Researcher: Which surface of the target does this binder cover?

Modeller: It lies along a strand near the C-terminus of a eukaryotic D-aminoacyl-tRNA deacylase, reaching the loop that follows and a neighbouring helix. All structures and binding outcomes here are predicted, not measured.

Researcher: The target sequence is MKAIIQRVSKASVSVNGELISEIAQGLCVLIGIHKDDTPKQREFLVRKILNLRIFVNPSNGKRWDKSAKDLNLEILCISQFTLYHVIKGNKLDFHLAMSGEQSKEFYHQFLSEIRSQYQSDKVKDGRFGALMEVNITNDGPVTLEIESLADSVSKLQVPNEQEMVESPE

The starting 64-residue minibinder is GYRLYAVIKFKDKEGNDRLILIFADKKNPSKKVEIFIKKEELRKNIDSYIKKYGNKEALYALVQ

Predicted starting complex, target first:
Amino acid sequence: MKAIIQRVSKASVSVNGELISEIAQGLCVLIGIHKDDTPKQREFLVRKILNLRIFVNPSNGKRWDKSAKDLNLEILCISQFTLYHVIKGNKLDFHLAMSGEQSKEFYHQFLSEIRSQYQSDKVKDGRFGALMEVNITNDGPVTLEIESLADSVSKLQVPNEQEMVESPE
Amino acid sequence: GYRLYAVIKFKDKEGNDRLILIFADKKNPSKKVEIFIKKEELRKNIDSYIKKYGNKEALYALVQ
């Protein structure tokens, strides 16, 4: 599961000229879901989005001191399957992205989890699967890419604990 | 042994590409090792990081 996180002074999402969501100061977060992602990857990203100290402390001017959650800021989340691209020459391939209805359900569970750990009215969404017009005013800019790797991607096999306790011969 | 659990990518104030590599201990997955490194430094020392932490394919992908 992958997130592109941008620190914003404002952001918005429109579809066919209709405003769907907007935020003031906070985070604009693009979310990509890997075909082999589990709730483990989702939990990691939720915690990092809320708690990474990306903001200046308004009380003393200390940089990188406060999280979005610390400052009670808004978060705009946008599903973006193209984050799981593979480049082959000048062509893009998306075979690593979680498919259709499965990714929609996984994304809704991500939104539910981040809202439950924060504030429901502070977490805004676009329209899943729509062609979205996203407007971003960067504050900085500050951009982070976070990936929590699915277990299938992180292959270094060690024997399981049962195999490790087998009698030496 | 270690599993590459997560990666955080950002630019520092000088414009350098920085990585935070988060490895989980395979025997105790709640135990994490966090490595703060420049992408260029990882590229130069890739073989030593692979030897210590494994995850060859994932680490090569990060330095391309």

How do they meet?

Modeller: The binder's first strand pairs with the target: Y5, V7 and K9 form backbone hydrogen bonds with target L149, E147 and E145. Between them, binder A6, I8 and F10 rest against target F44, I146 and L144. This design is our first template, meaning the best so far, on which each variant is built.

Researcher: Would the K27V variant bind better or worse than the template?

Modeller: Neither; it is predicted to bind about the same. Binder K27, in a loop, leans on target M164. Valine has no lasting partner and the binder shifts, so that contact seems dispensable. The template stays, as it does after any tie or loss.

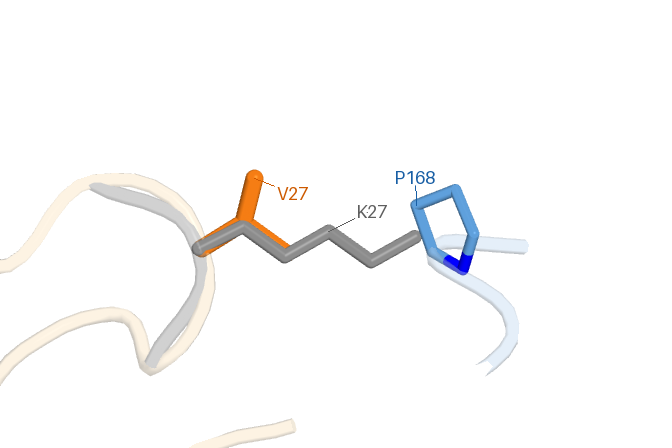
K27V is shown near target P168, with the old side chain gray, the new one orange and target residues blue. The close-ups each come from a single predicted structure, whose polar contacts are dashed; the discussion ignores those that don't recur across predictions.

Researcher: How would you tag I8L: better, worse or tie?

Modeller: Worse, by prediction. Binder I8 sits in the pairing strand against target I146, and with leucine the binder cannot be placed reliably. The two are the same size, so the loss may reflect shape: isoleucine branches next to the backbone, which suits a strand.

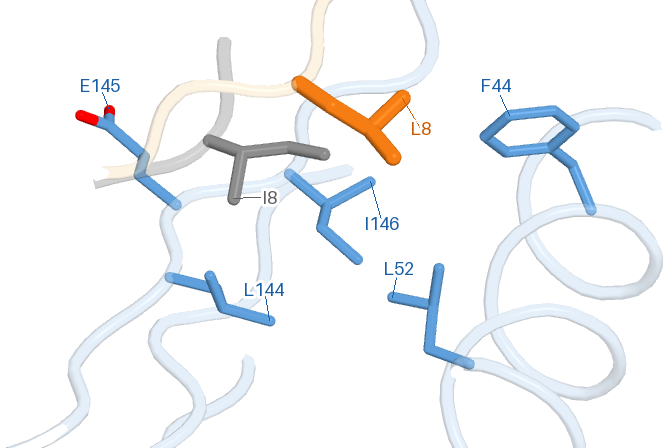
I8L is shown with target F44, L52 and L144 to I146.

Researcher: Is I8T a favourable mutation?

Modeller: No, it is predicted to be unfavourable, again without a dependable binding arrangement. Threonine keeps the branching but is smaller and polar. Taken with leucine, this suggests that the surface at target I146 needs both isoleucine's shape and its hydrophobic bulk.

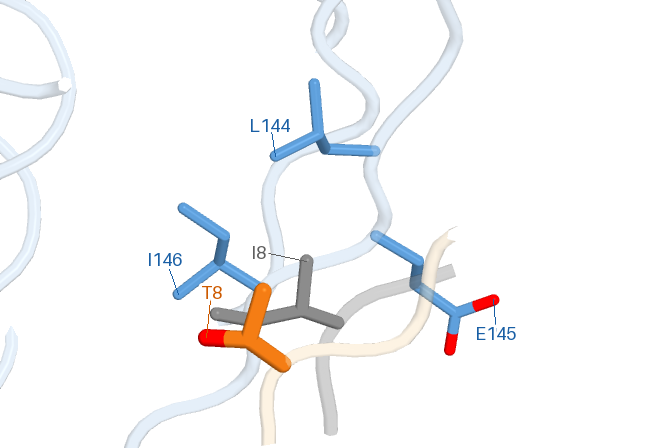
I8T is shown with target L144, E145 and I146.

Researcher: Is the binder worse after A6I?

Modeller: Yes, it is expected to bind worse. Binder A6, in the first strand, touches target F44, whereas the variant has no well-defined complex. There is probably too little room here for a bulky side chain, even a hydrophobic one.

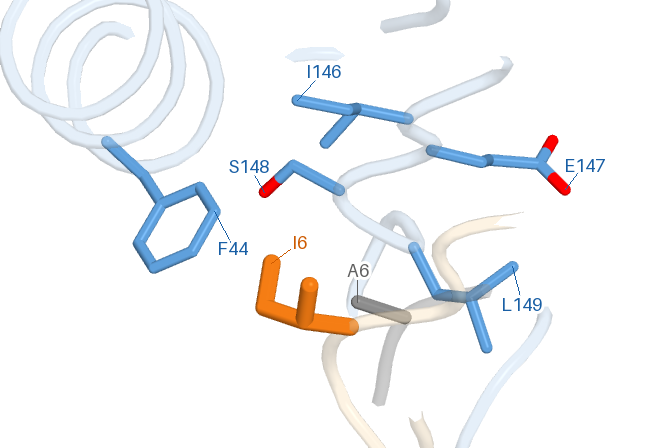
A6I is shown with target F44 and I146 to L149.

Researcher: Is binding enhanced by Y2F together with F10D?

Modeller: No, predicted binding is diminished, and the binder's placement becomes uncertain. Both positions are in the first strand, where Y2 has no regular partner and F10 covers target L144. Putting a charge against that leucine is the likelier cause, though neither mutation is tested alone.

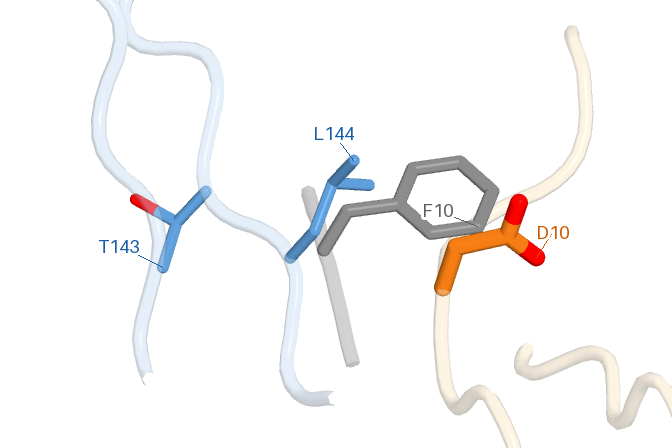
F10D is shown with target T143 and L144.

Researcher: True or false: K9Y with N55W binds less tightly than the template.

Modeller: True, as modelled, and no reliable arrangement emerges. Besides pairing through its backbone, binder K9 lies against target E145 and forms a salt bridge that tyrosine cannot make. Binder N55, in a loop, only grazes target S154. The lost charge or either bulky ring could be responsible.

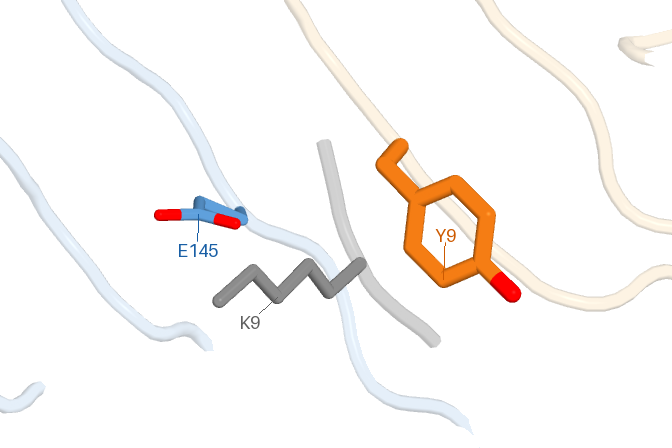
K9Y is shown with target E145.

Researcher: Would I22W bind better or worse?

Modeller: About the same, by prediction. Binder I22, in the second strand, touches target F44. Tryptophan also reaches target K48, and in the shifted complex binder I8 meets target L52. The wider contact brings no clear advantage, so isoleucine stays.

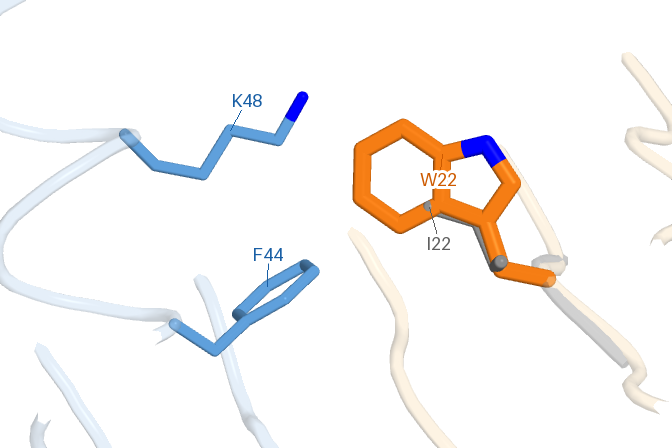
I22W is shown with target F44 and K48.

Researcher: Better, worse or tie for A6G?

Modeller: A predicted tie. Without alanine's methyl against target F44, glycine only skims F44, E147 and S148. However, binder Y5 gains a backbone hydrogen bond to target S148, and binder I8 reaches target L52, which may compensate. This position seems to tolerate shrinking better than growing.

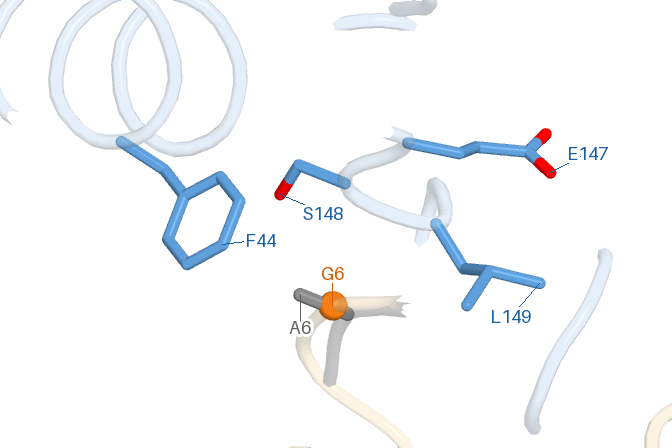
A6G is shown with target F44 and E147 to L149.

Researcher: Could you say whether K13D is favourable?

Modeller: Yes, it is predicted to be favourable. Binder K13, in a loop, has no stable contact. With aspartate the binder shifts, forming a salt bridge with target R63 and both packing against and hydrogen bonding to target W64. Reversing the charge plausibly lets the loop approach the arginine. This variant becomes the template.

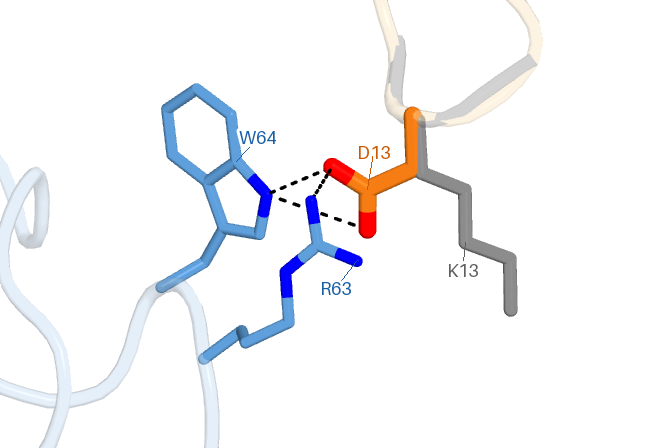
K13D is shown with target R63 and W64.

Researcher: Does D47E make a worse binder than this new template?

Modeller: No, computed binding is about the same. Binder position 47 is in the first helix, and although the complex shifts, neither acid engages the target consistently.

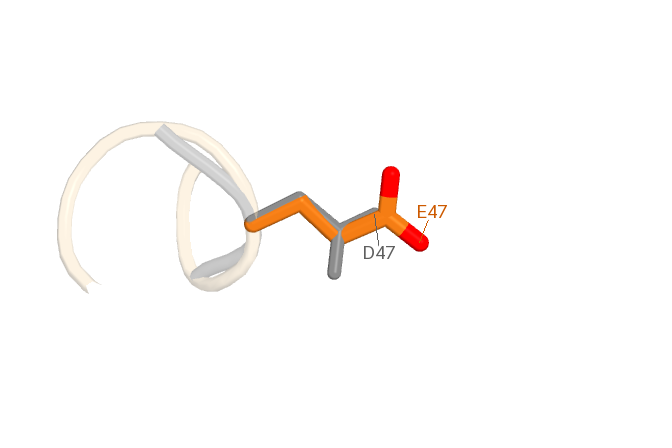
D47E is shown with no target residue close enough to draw.

Researcher: Does E57R enhance binding?

Modeller: No, predicted binding is essentially unaltered. Binder E57, in the second helix, has no steady partner. In the repositioned variant, arginine only brushes target Q157 and E166, apparently too lightly for its charge to help.

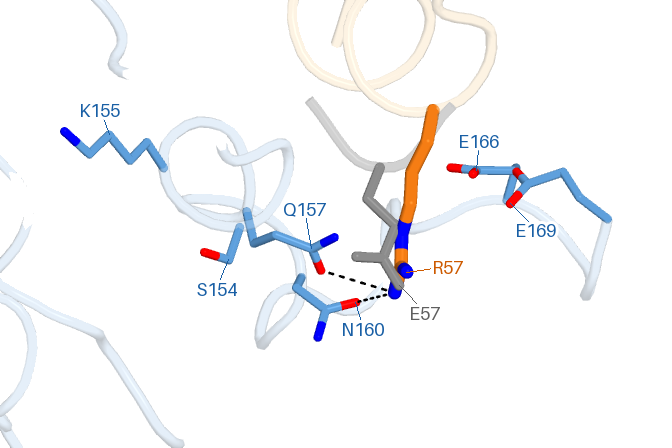
E57R is shown with nearby target residues, including K155, Q157 and E166.

Researcher: True or false: V7E with I8L binds less tightly.

Modeller: True, it is predicted to bind far less tightly, with no trustworthy placement. In the template, binder V7 pairs with the backbone of target E147, while I8 touches target K48 and I146. Glutamate favours strands less than valine and may repel target E147. But I8L already hurt the earlier template, so V7E's share is unknown.

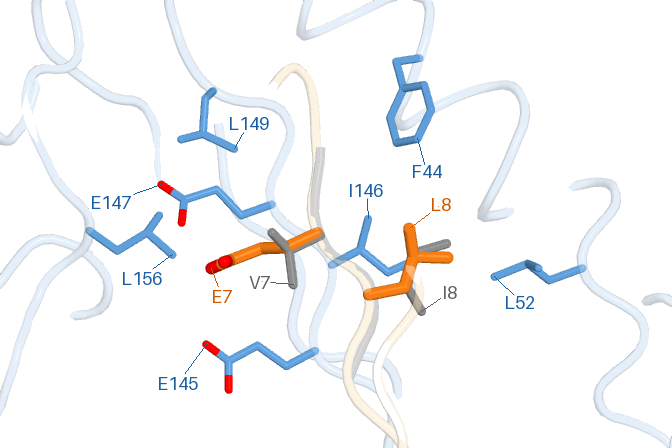
V7E and I8L are shown with target residues including F44, L52, I146 and E147.

Researcher: Would D47N bind better or worse?

Modeller: Neither, in the prediction. The binder moves, but asparagine, like aspartate, finds no lasting partner. Together with D47E, this suggests that modest changes of length or charge matter little here.

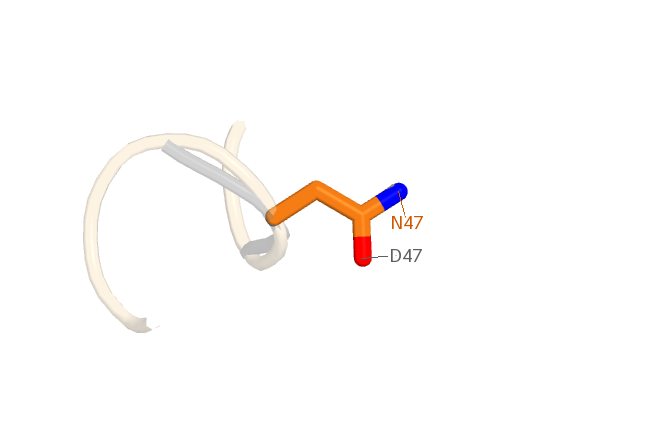
D47N is shown with no target residue within drawing range.

Researcher: Which tag fits K9R with A58I: better, worse or tie?

Modeller: Better, as computed. Binder R9 keeps the backbone bond and packing that lysine has with target E145. In the second helix, A58 has no steady contact, whereas I58 settles against target S154, K155 and L156 as the binder shifts. That added packing is a plausible explanation, but the mutations are not separated. Both enter the template.

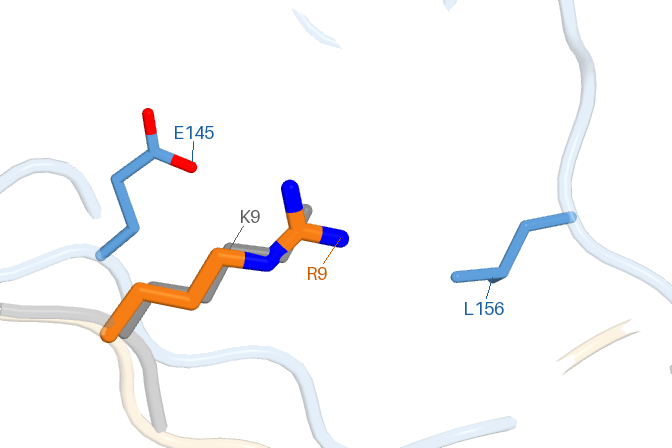
K9R is shown with target E145 and L156.

Researcher: Is I22Y a favourable change?

Modeller: Yes, the prediction is favourable. Tyrosine retains isoleucine's contact with target F44, and adds packing and a hydrogen bond with target K48. Elsewhere, binder R3 gains hydrogen bonds to the backbone of target A150 and V153, and binder F10 meets target W64, while binder Y5 leaves target K40. Tryptophan also reached K48 yet tied, so the hydroxyl may matter, although the templates differ. Y22 is carried forward.

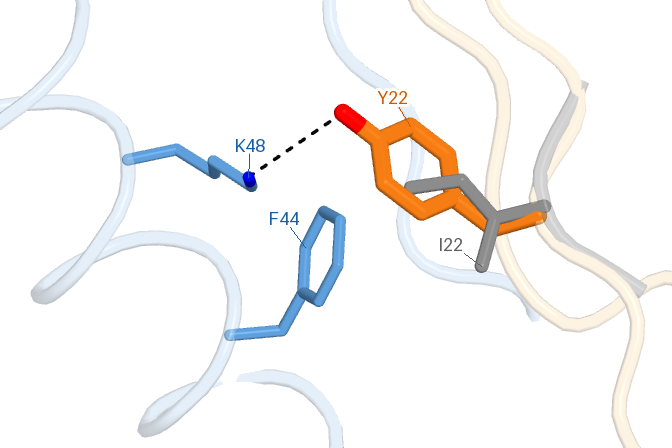
I22Y is shown with target F44 and K48.

Researcher: Is the binder worse after D13A and E57N?

Modeller: Yes, it is predicted to bind worse. Alanine gives up the salt bridge to target R63 and the hydrogen bond to W64, scarcely reaching either. Binder position 57 trades target K155 for Q157. As the complex shifts, binder R3 leaves target A150, D151 and V153 for S154 and nears the like-charged target K40, while binder L4 gains a backbone hydrogen bond to S154. Losing the aspartate probably matters, but E57N may contribute.

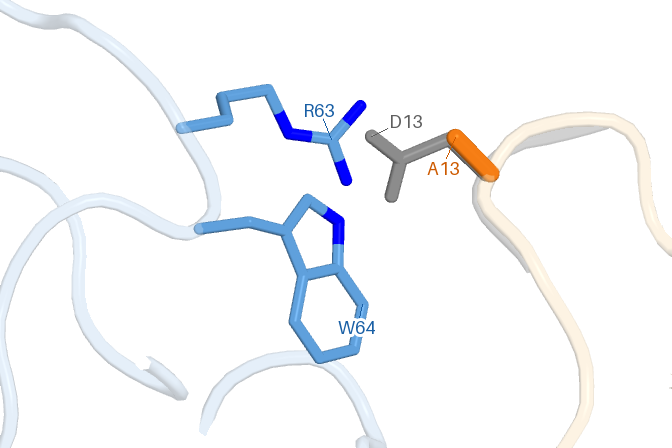
D13A is shown with target R63 and W64.

Researcher: Is binding enhanced by A61V?

Modeller: No, modelled binding is diminished. Binder A61, in the second helix, fits against target L156, and valine loses that contact despite being larger. Binder R3 again leaves target A150, D151 and V153 for S154, while binder L4 and I58 gain backbone hydrogen bonds to target S154 and Q157. The extra bulk may force a less suitable arrangement.

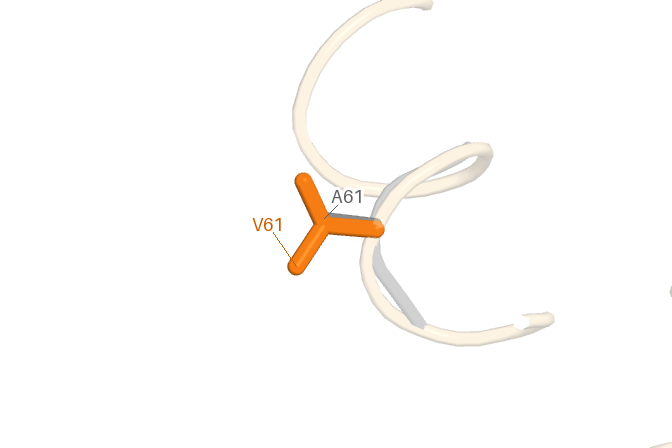
A61V is shown with no target residue near enough to draw.

Researcher: True or false: V7L binds less tightly than the template.

Modeller: False; predicted binding is roughly equal. Leucine keeps valine's backbone hydrogen bond with target E147. This strand position seems to work mainly through its backbone and accepts either hydrophobic residue. Valine stays.

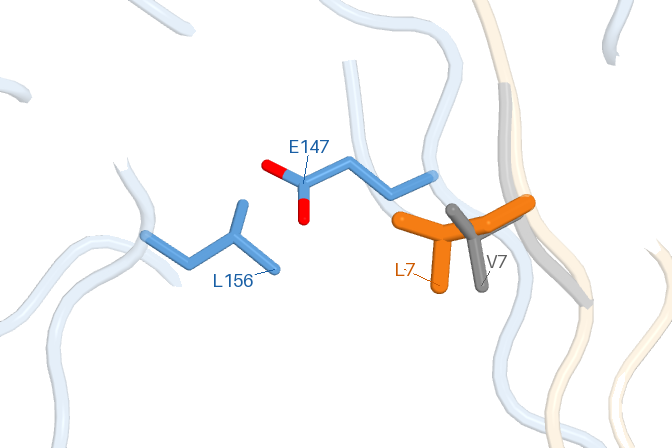
V7L is shown with target E147 and L156.

Researcher: Which design comes out best overall?

Modeller: The one carrying K9R, K13D, I22Y and A58I. It is predicted to bind far better than the start, with a confidently modelled interface. Its sequence is GYRLYAVIRFKDDEGNDRLILYFADKKNPSKKVEIFIKKEELRKNIDSYIKKYGNKEILYALVQ

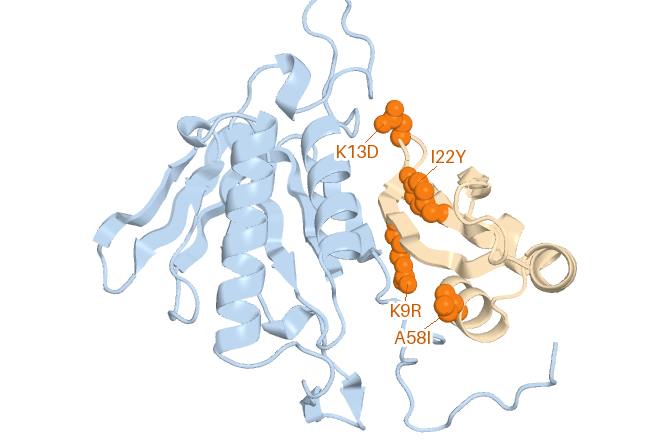
The final complex is shown with the target pale blue, the binder pale orange and the side chains that differ from the start as orange spheres.

Researcher: What does this target want from a binder?

Modeller: The predictions favour a strand whose positions 5, 7 and 9 pair with the backbone of target L149, E147 and E145. Along that strand, they favour a small residue at 6 by target F44, valine or leucine at 7, and isoleucine at 8 against target L52 and I146. Paired mutations also point, less firmly, to a positive side chain at 9 and phenylalanine at 10.

Around the strand, they favour aspartate at binder position 13 for target R63 and W64, and tyrosine at 22 for target F44 and K48. The target's C-terminal loop is held by binder R3 and by the second helix, where I58, a small A61 and L62 gather around target L156.

They argue against extra bulk at binder positions 6 and 61, leucine or threonine at 8, and probably acids at 7 or 10 or removing the acid at 13.